We start from an 85-residue minibinder that lays its second and fourth helices across the strands of its target, a formylmethanofuran dehydrogenase subunit E domain-containing protein from Thermoprotei.

Target: MSWGLTLDEAIRFHGHLGPWLVIGYRAGVLARSKLEPKDFHDIRCVVRVPNKIPYSCSVDGVQASTCCTLGKGSIVVEDCEDFEFIFINRVSKEVLRLKLRREVLDKLLSFKSIDEAVNYIEGLKDWELFELS

Starting binder: MRRRRKRRVFSLFRTGRPADGDEEFRRFALAYLAPIAREAYEVAGRPGKSEEELFEEFVEKFSEPLDSFVRAYVQLFGEDDDDYY

Predicted complex (target, then binder):
Amino acid sequence: MSWGLTLDEAIRFHGHLGPWLVIGYRAGVLARSKLEPKDFHDIRCVVRVPNKIPYSCSVDGVQASTCCTLGKGSIVVEDCEDFEFIFINRVSKEVLRLKLRREVLDKLLSFKSIDEAVNYIEGLKDWELFELS
Amino acid sequence: MRRRRKRRVFSLFRTGRPADGDEEFRRFALAYLAPIAREAYEVAGRPGKSEEELFEEFVEKFSEPLDSFVRAYVQLFGEDDDDYY
Repeated sequence: MSWGLTLDEAIRFHGHLGPWLVIGYRAGVLARSKLEPKDFHDIRCVVRVPNKIPYSCSVDGVQASTCCTLGKGSIVVEDCEDFEFIFINRVSKEVLRLKLRREVLDKLLSFKSIDEAVNYIEGLKDWELFELS
Repeated sequence: MRRRRKRRVFSLFRTGRPADGDEEFRRFALAYLAPIAREAYEVAGRPGKSEEELFEEFVEKFSEPLDSFVRAYVQLFGEDDDDYY
């Protein structure tokens, strides 16, 4: 088994499935794909999201997929009116900045059910979900 | 051509790593601070303000984000956490 949690394990850790858990989880998966850390020691991050439910649930998603955790001090959580995820591989010095696309946020706010919101996100490719820089 | 002097964080991060820290600092700072730098550039371009007014606005708007950057950098890169478990 690789390091980090599967999405099913992340759902059990978090307590339920929600779109913001999935967004955070996918941000971390994308960061692992792009930055290629050898294991959890190599990656650190900053998560900048509104510090309130449901948006702060994305913090749990990032922790689950990357093992950047509050307990290890490898994740910094900052209150922000936007949705940014900054990752660094400490060995390669490669950095990835992700910003949730405004159109995705607007669409998520239009759904009345969690299932619709999650299905929408799962249908998006990474470049449709995030701006990368 | 004019070379830009790299920021040395030596005095601010007594627990930071010096050697490869310049590249790590630069890349992290670029990713973290680019939106702030964009906003600061817009503020600096406003006509009809004195240097004092621009400085006061800069301090008011950007002191907290810069402090946040310093705290994030120190937390993520200050000491090698391989020695802590």

The binder's Phe28, Tyr32, Leu76 and Phe77 cover a nonpolar patch formed by target Val46, Val76, Ile86 and Ile88. Around it, the binder makes salt bridges to target Arg44, Arg90, Lys93 and Glu94.

Every structure here, and every rise, fall or standstill in binding, is computed rather than measured. We compare each mutant with the template, the best design so far. Residues belong to the binder unless marked as the target's.

## Mutant 1

Glu23 rests against target Lys93, while Gln75 hydrogen-bonds to the backbone of target Gly73 and Ile75. So if I change glutamate 23 to lysine and glutamine 75 to methionine, does binding go down?

Prediction: Yes, it drops, and we keep the template. No reliable pose emerges. Methionine cannot replace glutamine's hydrogen bonds, and lysine brings like charges together, so either could be responsible.

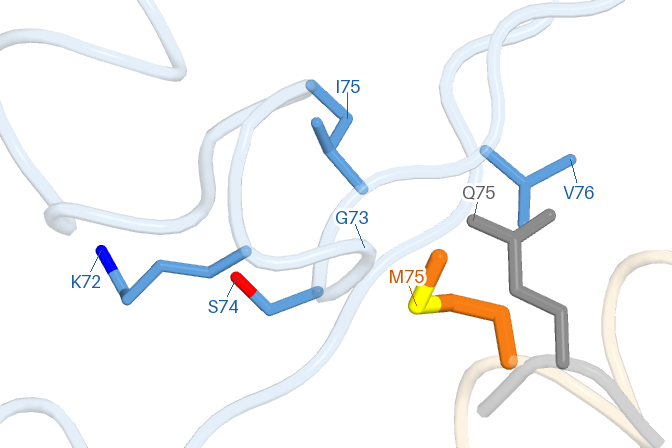
Glutamine 75 to methionine, overlaid on the template's pose near target Gly73 and Ile75, with the old side chain gray, the new one orange and target residues blue. Here and below, any dashes link polar atoms that lie close in one sampled model; the text follows the consensus of the predictions, so the two can differ.

## Mutant 2

Take alanine 31 to leucine and tyrosine 32 to valine. Ala31 grazes target Ile86, Val95 and Arg97; Tyr32 lies against target Val46 and Ile86 and hydrogen-bonds to target Glu78. Would you keep this mutant or drop it?

Prediction: Drop it; binding suffers. Its placement is uncertain. Valine lacks tyrosine's reach and hydroxyl, and leucine may crowd its neighbours.

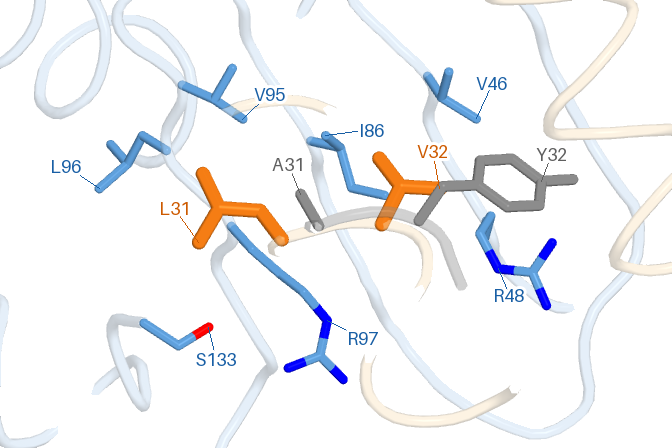
Tyrosine 32 to valine and alanine 31 to leucine, overlaid near target Val46, Ile86 and Val95.

## Mutant 3

Now try alanine 31 to serine and leucine 76 to phenylalanine. Ala31 makes only glancing contact, but Leu76 nestles among target Arg44, Ser74 and Val76. How does this mutant bind compared with the template?

Prediction: More weakly, and without a dependable pose. The ring may fit poorly in leucine's place, though serine could also weaken its helix.

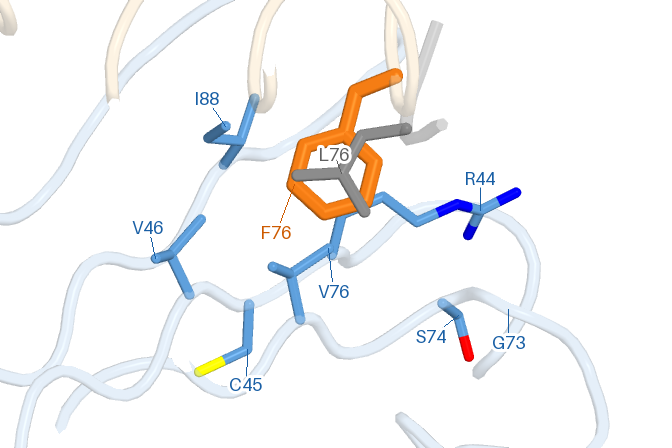
Leucine 76 to phenylalanine beside target Arg44, Ser74 and Val76.

## Mutant 4

Glu24 forms salt bridges with target Arg90 and Lys93, and Pro35 brushes target Glu84 and Arg97. Is changing glutamate 24 to arginine and proline 35 to glutamine harmful or helpful to the complex?

Prediction: Harmful. We cannot trust the new contacts, but a positive charge facing two basic target residues is a plausible cause.

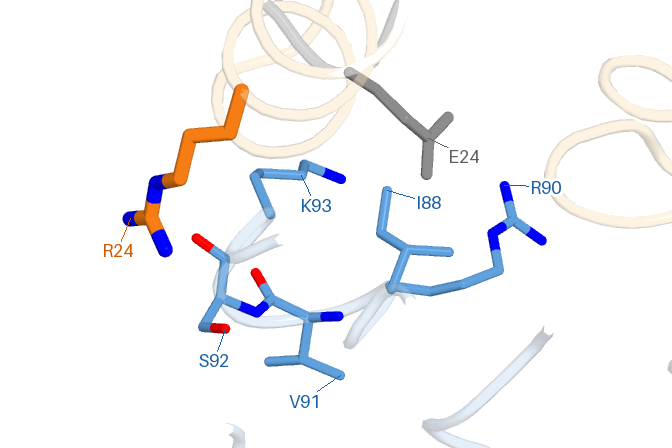
Glutamate 24 to arginine, overlaid near target Arg90 and Lys93.

## Mutant 5

Ala31 just reaches the target's strands, and Tyr85 skims target His41. In what direction, if any, would alanine 31 to tyrosine with tyrosine 85 to lysine move binding?

Prediction: Downward. The binder finds no clear position. Perhaps tyrosine is too bulky at 31, although the tail mutation may contribute.

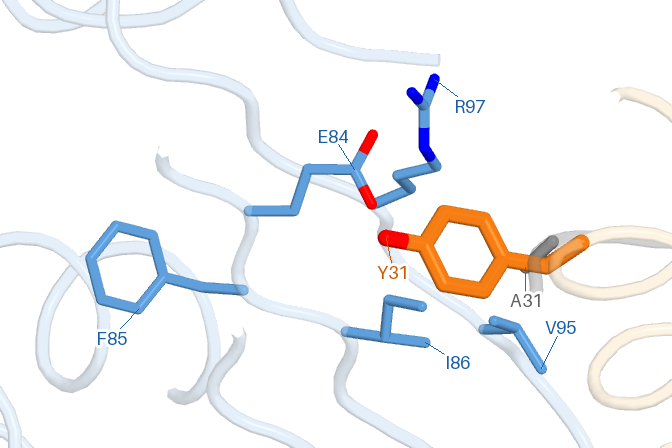
Alanine 31 to tyrosine, overlaid near target Ile86, Val95 and Arg97.

## Mutant 6

Phe28 sits on target Val46, and Leu76 on target Arg44, Ser74 and Val76. If I introduce phenylalanine 28 to tyrosine and leucine 76 to tyrosine, does binding fall?

Prediction: Yes, it falls, and the pose is unresolved. Burying hydroxyls without partners may be costly, as may the extra bulk at 76.

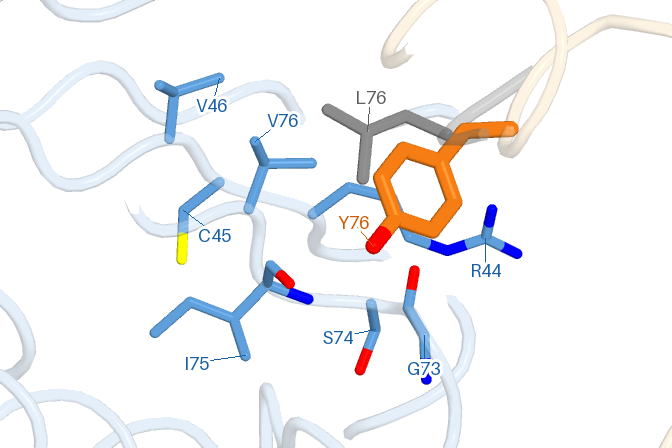
Leucine 76 to tyrosine, overlaid near target Arg44, Val46 and Val76.

## Mutant 7

Consider proline 35 to serine and serine 68 to arginine. Pro35 lightly meets target Glu84 and Arg97, as Ser68 does target Glu78. Keep or drop?

Prediction: Drop it; binding weakens. Arginine might seem a natural partner for target Glu78, but no trustworthy pose supports that pairing or explains the loss.

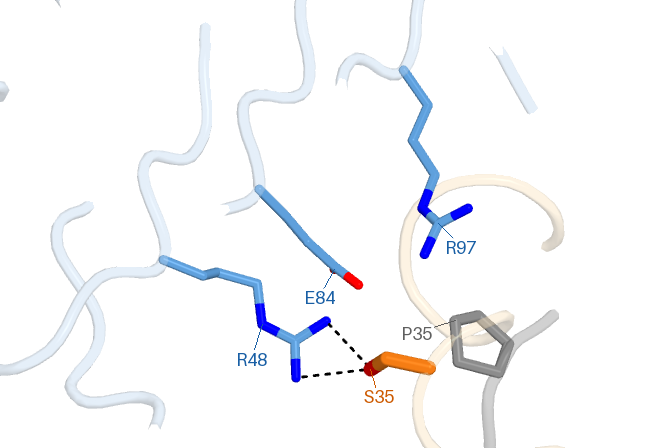
Proline 35 to serine beside target Arg48, Glu84 and Arg97.

## Mutant 8

Next come arginine 27 to methionine and glutamine 75 to tyrosine. Arg27 pairs with target Glu94 and hydrogen-bonds to the backbone of target Lys93; Gln75 also bonds to target backbone. How does binding compare?

Prediction: It is weaker than the template's. The arrangement is in doubt, possibly because both contacting helices lose a polar anchor.

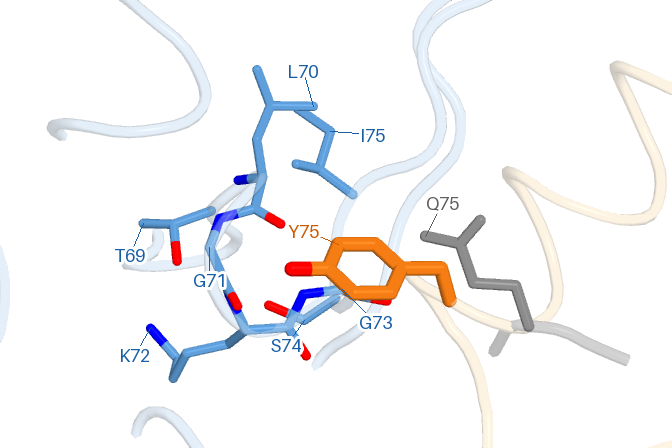
Glutamine 75 to tyrosine, overlaid near target Gly73, Ser74 and Ile75.

## Mutant 9

Arg27 holds target Lys93 and Glu94, and Phe28 covers target Val46. Does arginine 27 to isoleucine with phenylalanine 28 to asparagine help or harm the complex?

Prediction: It harms it. No convincing pose appears, and giving up both a salt bridge and a broad nonpolar surface is the likely reason.

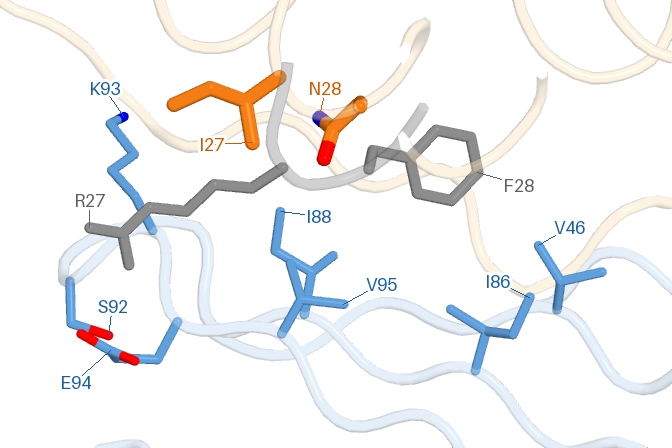
Arginine 27 to isoleucine and phenylalanine 28 to asparagine, overlaid near target Val46, Lys93 and Glu94.

## Mutant 10

Lys6 and Arg14, in the first helix, make no lasting contact with the target. Which way, if any, would lysine 6 to phenylalanine and arginine 14 to leucine move binding?

Prediction: Sharply upward, and this mutant becomes the template. Neither new side chain steadily touches the target. Yet Tyr32 trades target Ile86 for packing and a backbone hydrogen bond with target Arg48, and Ala34 meets target Arg97. The mutations may act indirectly, stabilizing the fold or reducing the first helix's crowded positive charge; we cannot separate their contributions.

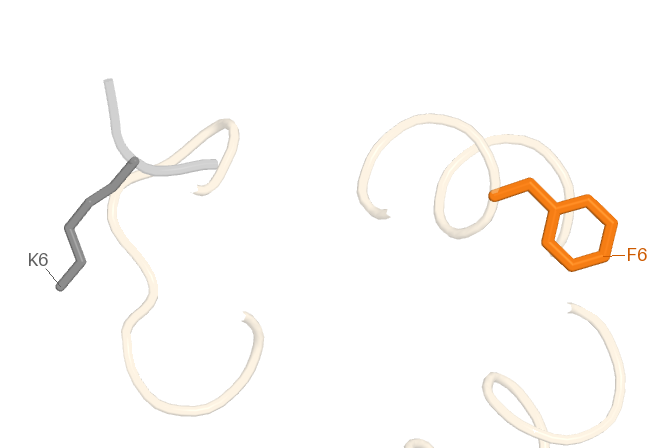
Lysine 6 to phenylalanine, with the old binder laid onto the new pose and no target residue close enough to draw.

## Mutant 11

Glu24 now pairs with target Arg90, and Leu76 lies against target Arg44, Ser74, Ile75 and Val76. If I change glutamate 24 to alanine and leucine 76 to arginine, does binding go down?

Prediction: Yes, steeply, leaving no credible pose. Removing an acid and adding a base probably both sit badly with the target's arginines.

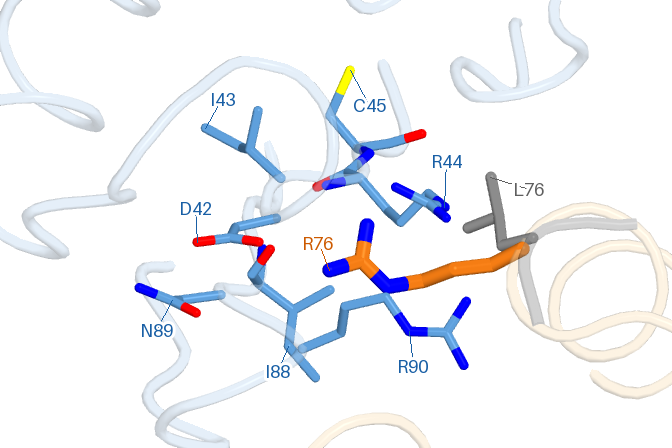
Leucine 76 to arginine, overlaid near target Arg44, Ile88 and Arg90.

## Mutant 12

Try phenylalanine 6 to lysine and glutamate 42 to arginine. Neither Phe6 nor Glu42, in the third helix, consistently touches the target. Would you keep this one?

Prediction: Drop it; binding suffers greatly, and the pose becomes uncertain. That fits a structural role for Phe6, but the charge reversal at 42 could also be responsible.

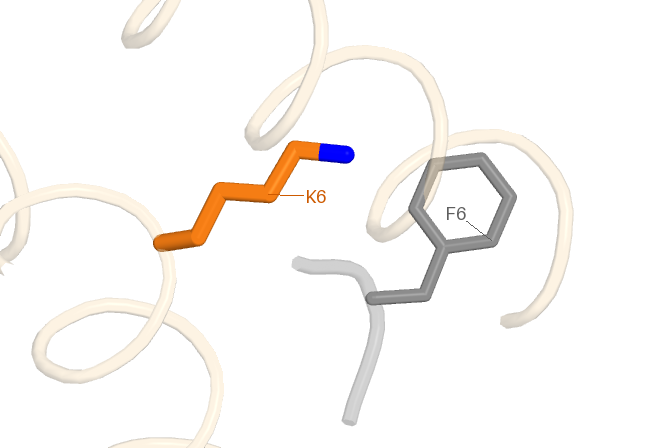
Phenylalanine 6 to lysine, overlaid on the template's pose with no target residue nearby.

## Mutant 13

Take arginine 5 to isoleucine and leucine 33 to phenylalanine, in the first and second helices. Neither original residue has a steady target partner. How does this mutant compare?

Prediction: It binds more tightly and becomes the template. The new side chains also lack steady target contacts. Elsewhere, Phe28 gains target Ile86, while target Arg90 gains packing from Glu24 and a hydrogen bond from Leu76's backbone. Arg27, Tyr32 and Leu76 lose packing against target Lys93, Val46 and Ile75, respectively. Altered packing within the binder may be reseating the helices.

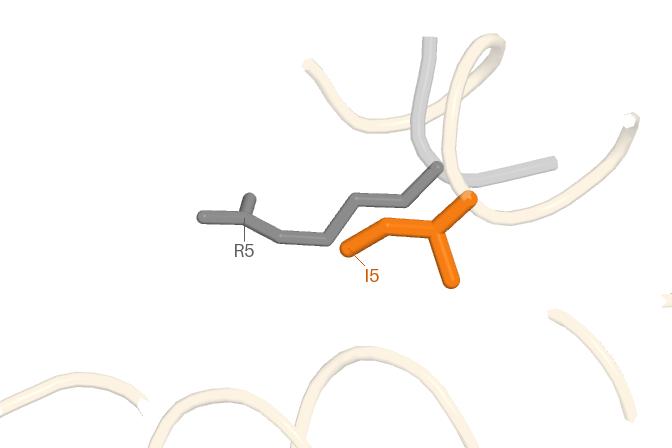
Arginine 5 to isoleucine, with no target residue close enough to draw.

## Mutant 14

Arg27 engages target Lys93, Glu94 and Val95, while Ala31 only skirts the surface. Is arginine 27 to methionine with alanine 31 to glutamine harmful or helpful?

Prediction: Harmful. Met27 keeps only target Val95, and Phe28 loses target Ile86. Gln31 meets target Val95 and Arg97 and hydrogen-bonds to the backbone of target Ser133, apparently too little to repay the loss of arginine's polar bonds.

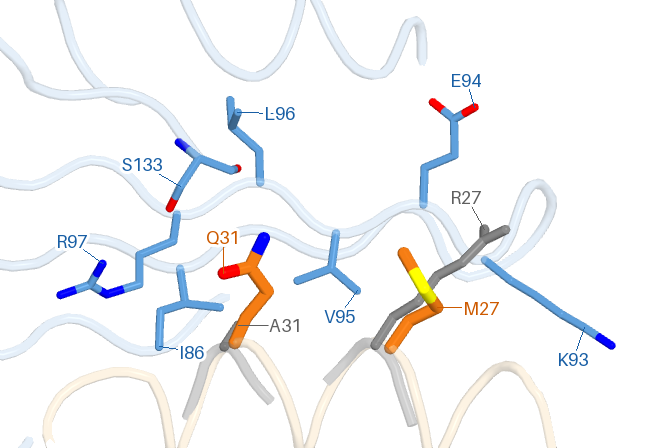
Alanine 31 to glutamine and arginine 27 to methionine beside target Glu94, Val95, Arg97 and Ser133.

## Mutant 15

Arg27 bridges to target Glu94, and Gln75 bonds to the backbone of target Gly73 and Ile75. Where, if anywhere, would arginine 27 to isoleucine and glutamine 75 to arginine move binding?

Prediction: Downward. Ile27 touches target Ile88, Lys93 and Glu94 without polar bonds, and Arg75 bonds instead to the backbone of target Leu70. Despite some new packing elsewhere, Phe28 loses target Ile86 and Ile88. The original polar anchors may help hold that ring in place.

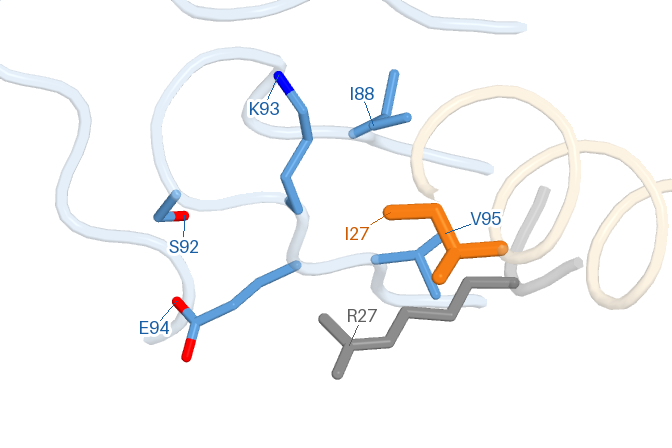
Arginine 27 to isoleucine beside target Ile88, Lys93 and Glu94.

## Mutant 16

Arg27 pairs with target Glu94, and Phe28 spans target Val46, Ile86 and Ile88. So if I introduce arginine 27 to glutamate and phenylalanine 28 to tyrosine, does binding drop?

Prediction: Yes, it does. Tyr28 preserves the ring's contacts and Tyr32 regains target Ile86, but Glu27 retains only target Val95. Replacing a salt bridge with like charges seems the likelier cause.

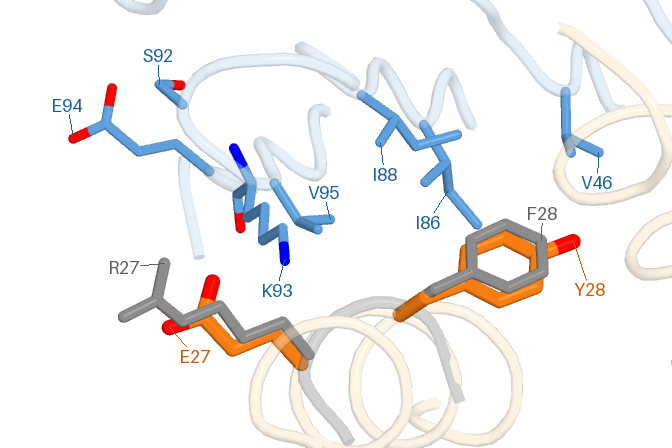
Phenylalanine 28 to tyrosine and arginine 27 to glutamate beside target Val46, Ile86 and Glu94.

## Mutant 17

Consider arginine 8 to lysine and proline 35 to serine. Arg8 has no regular target contact, and Pro35 grazes target Arg48, Glu84 and Arg97. Keep it or drop it?

Prediction: Either way; binding hardly shifts, so the template stays. Ser35 still brushes target Glu84 and Arg97. This hints that arginine at 68 is the problem in mutant 7, although the templates differ.

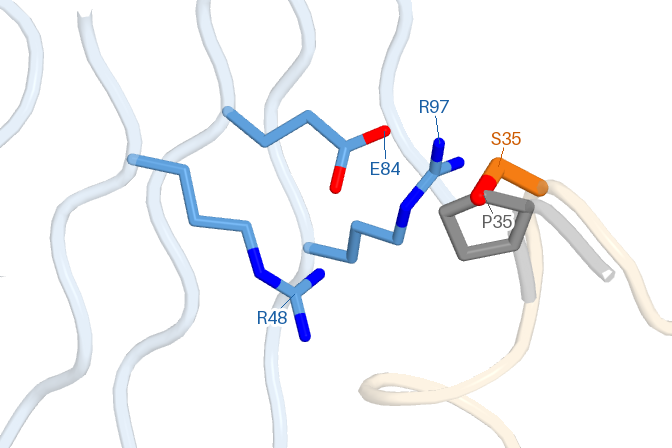
Proline 35 to serine near target Arg48, Glu84 and Arg97.

## Mutant 18

Now try leucine 76 to valine and aspartate 81 to histidine. Leu76 contacts target Arg44, Ser74 and Val76, and Asp81 forms a salt bridge with that same arginine. How does binding compare with the template's?

Prediction: It is far weaker. Val76 keeps its backbone hydrogen bonds but exchanges target Ser74 and Val76 for target Ile88. His81 bonds to the backbone of target Lys72, but the salt bridge disappears, and the second helix also loses contacts. Shorter reach and lost charge may both matter.

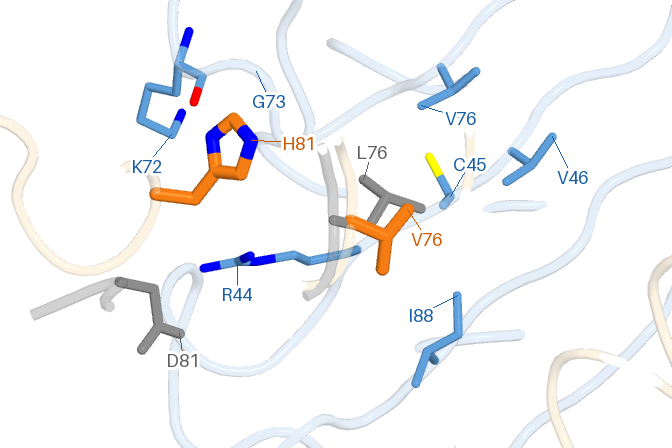
Leucine 76 to valine and aspartate 81 to histidine beside target Arg44, Lys72, Val76 and Ile88.

## Mutant 19

Tyr32 leans on and hydrogen-bonds with target Arg48 and Glu78, while Leu76 sits by target Arg44 and Val76. Is tyrosine 32 to lysine with leucine 76 to alanine helpful or harmful?

Prediction: Very harmful. The binder cannot be placed reliably, probably because both contacting helices give up substantial packing surface.

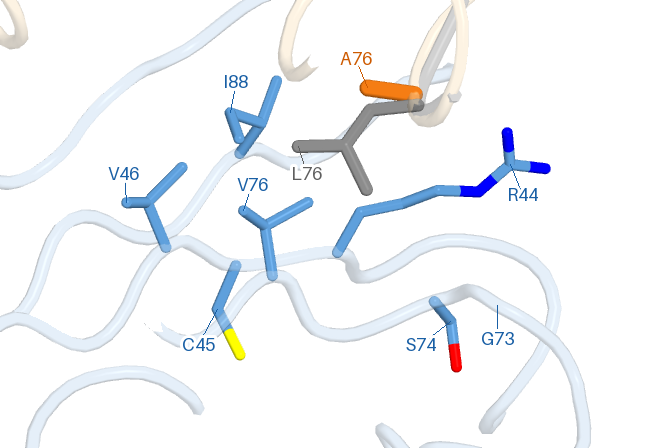
Leucine 76 to alanine, overlaid near target Arg44, Ser74 and Val76.

## What does this target want?

The best design is mutant 13, predicted to bind far better than the start. It carries arginine 5 to isoleucine, lysine 6 to phenylalanine, arginine 14 to leucine and leucine 33 to phenylalanine.

Final binder: MRRRIFRRVFSLFLTGRPADGDEEFRRFALAYFAPIAREAYEVAGRPGKSEEELFEEFVEKFSEPLDSFVRAYVQLFGEDDDDYY

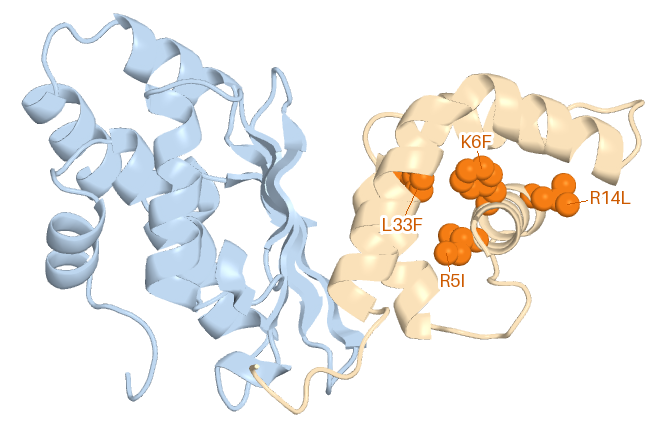
The whole final complex, with the target pale blue, the binder pale orange and side chains that differ from the start as orange spheres.

The predictions favor a nonpolar centre: Phe28 over target Val46, Ile86 and Ile88, Phe77 on target Ile88, and Ala72 and Leu76 against target Val76. Tyr32 supplies a ring and hydrogen bonds beside target Arg48 and Glu78.

Around that centre, they favor acids at 24 and 81 facing target Arg90 and Arg44, arginine at 27 facing target Glu94, and glutamine at 75 bonding to target backbone. Since mutations come in pairs, these individual preferences remain inferences.

The predictions discourage removing or reversing those charges, shrinking the aromatic residues, or replacing Leu76 with something smaller, aromatic or positive. They favor preserving the contacting side chains and, away from the interface, combining Phe33 with a less positive, more hydrophobic first helix.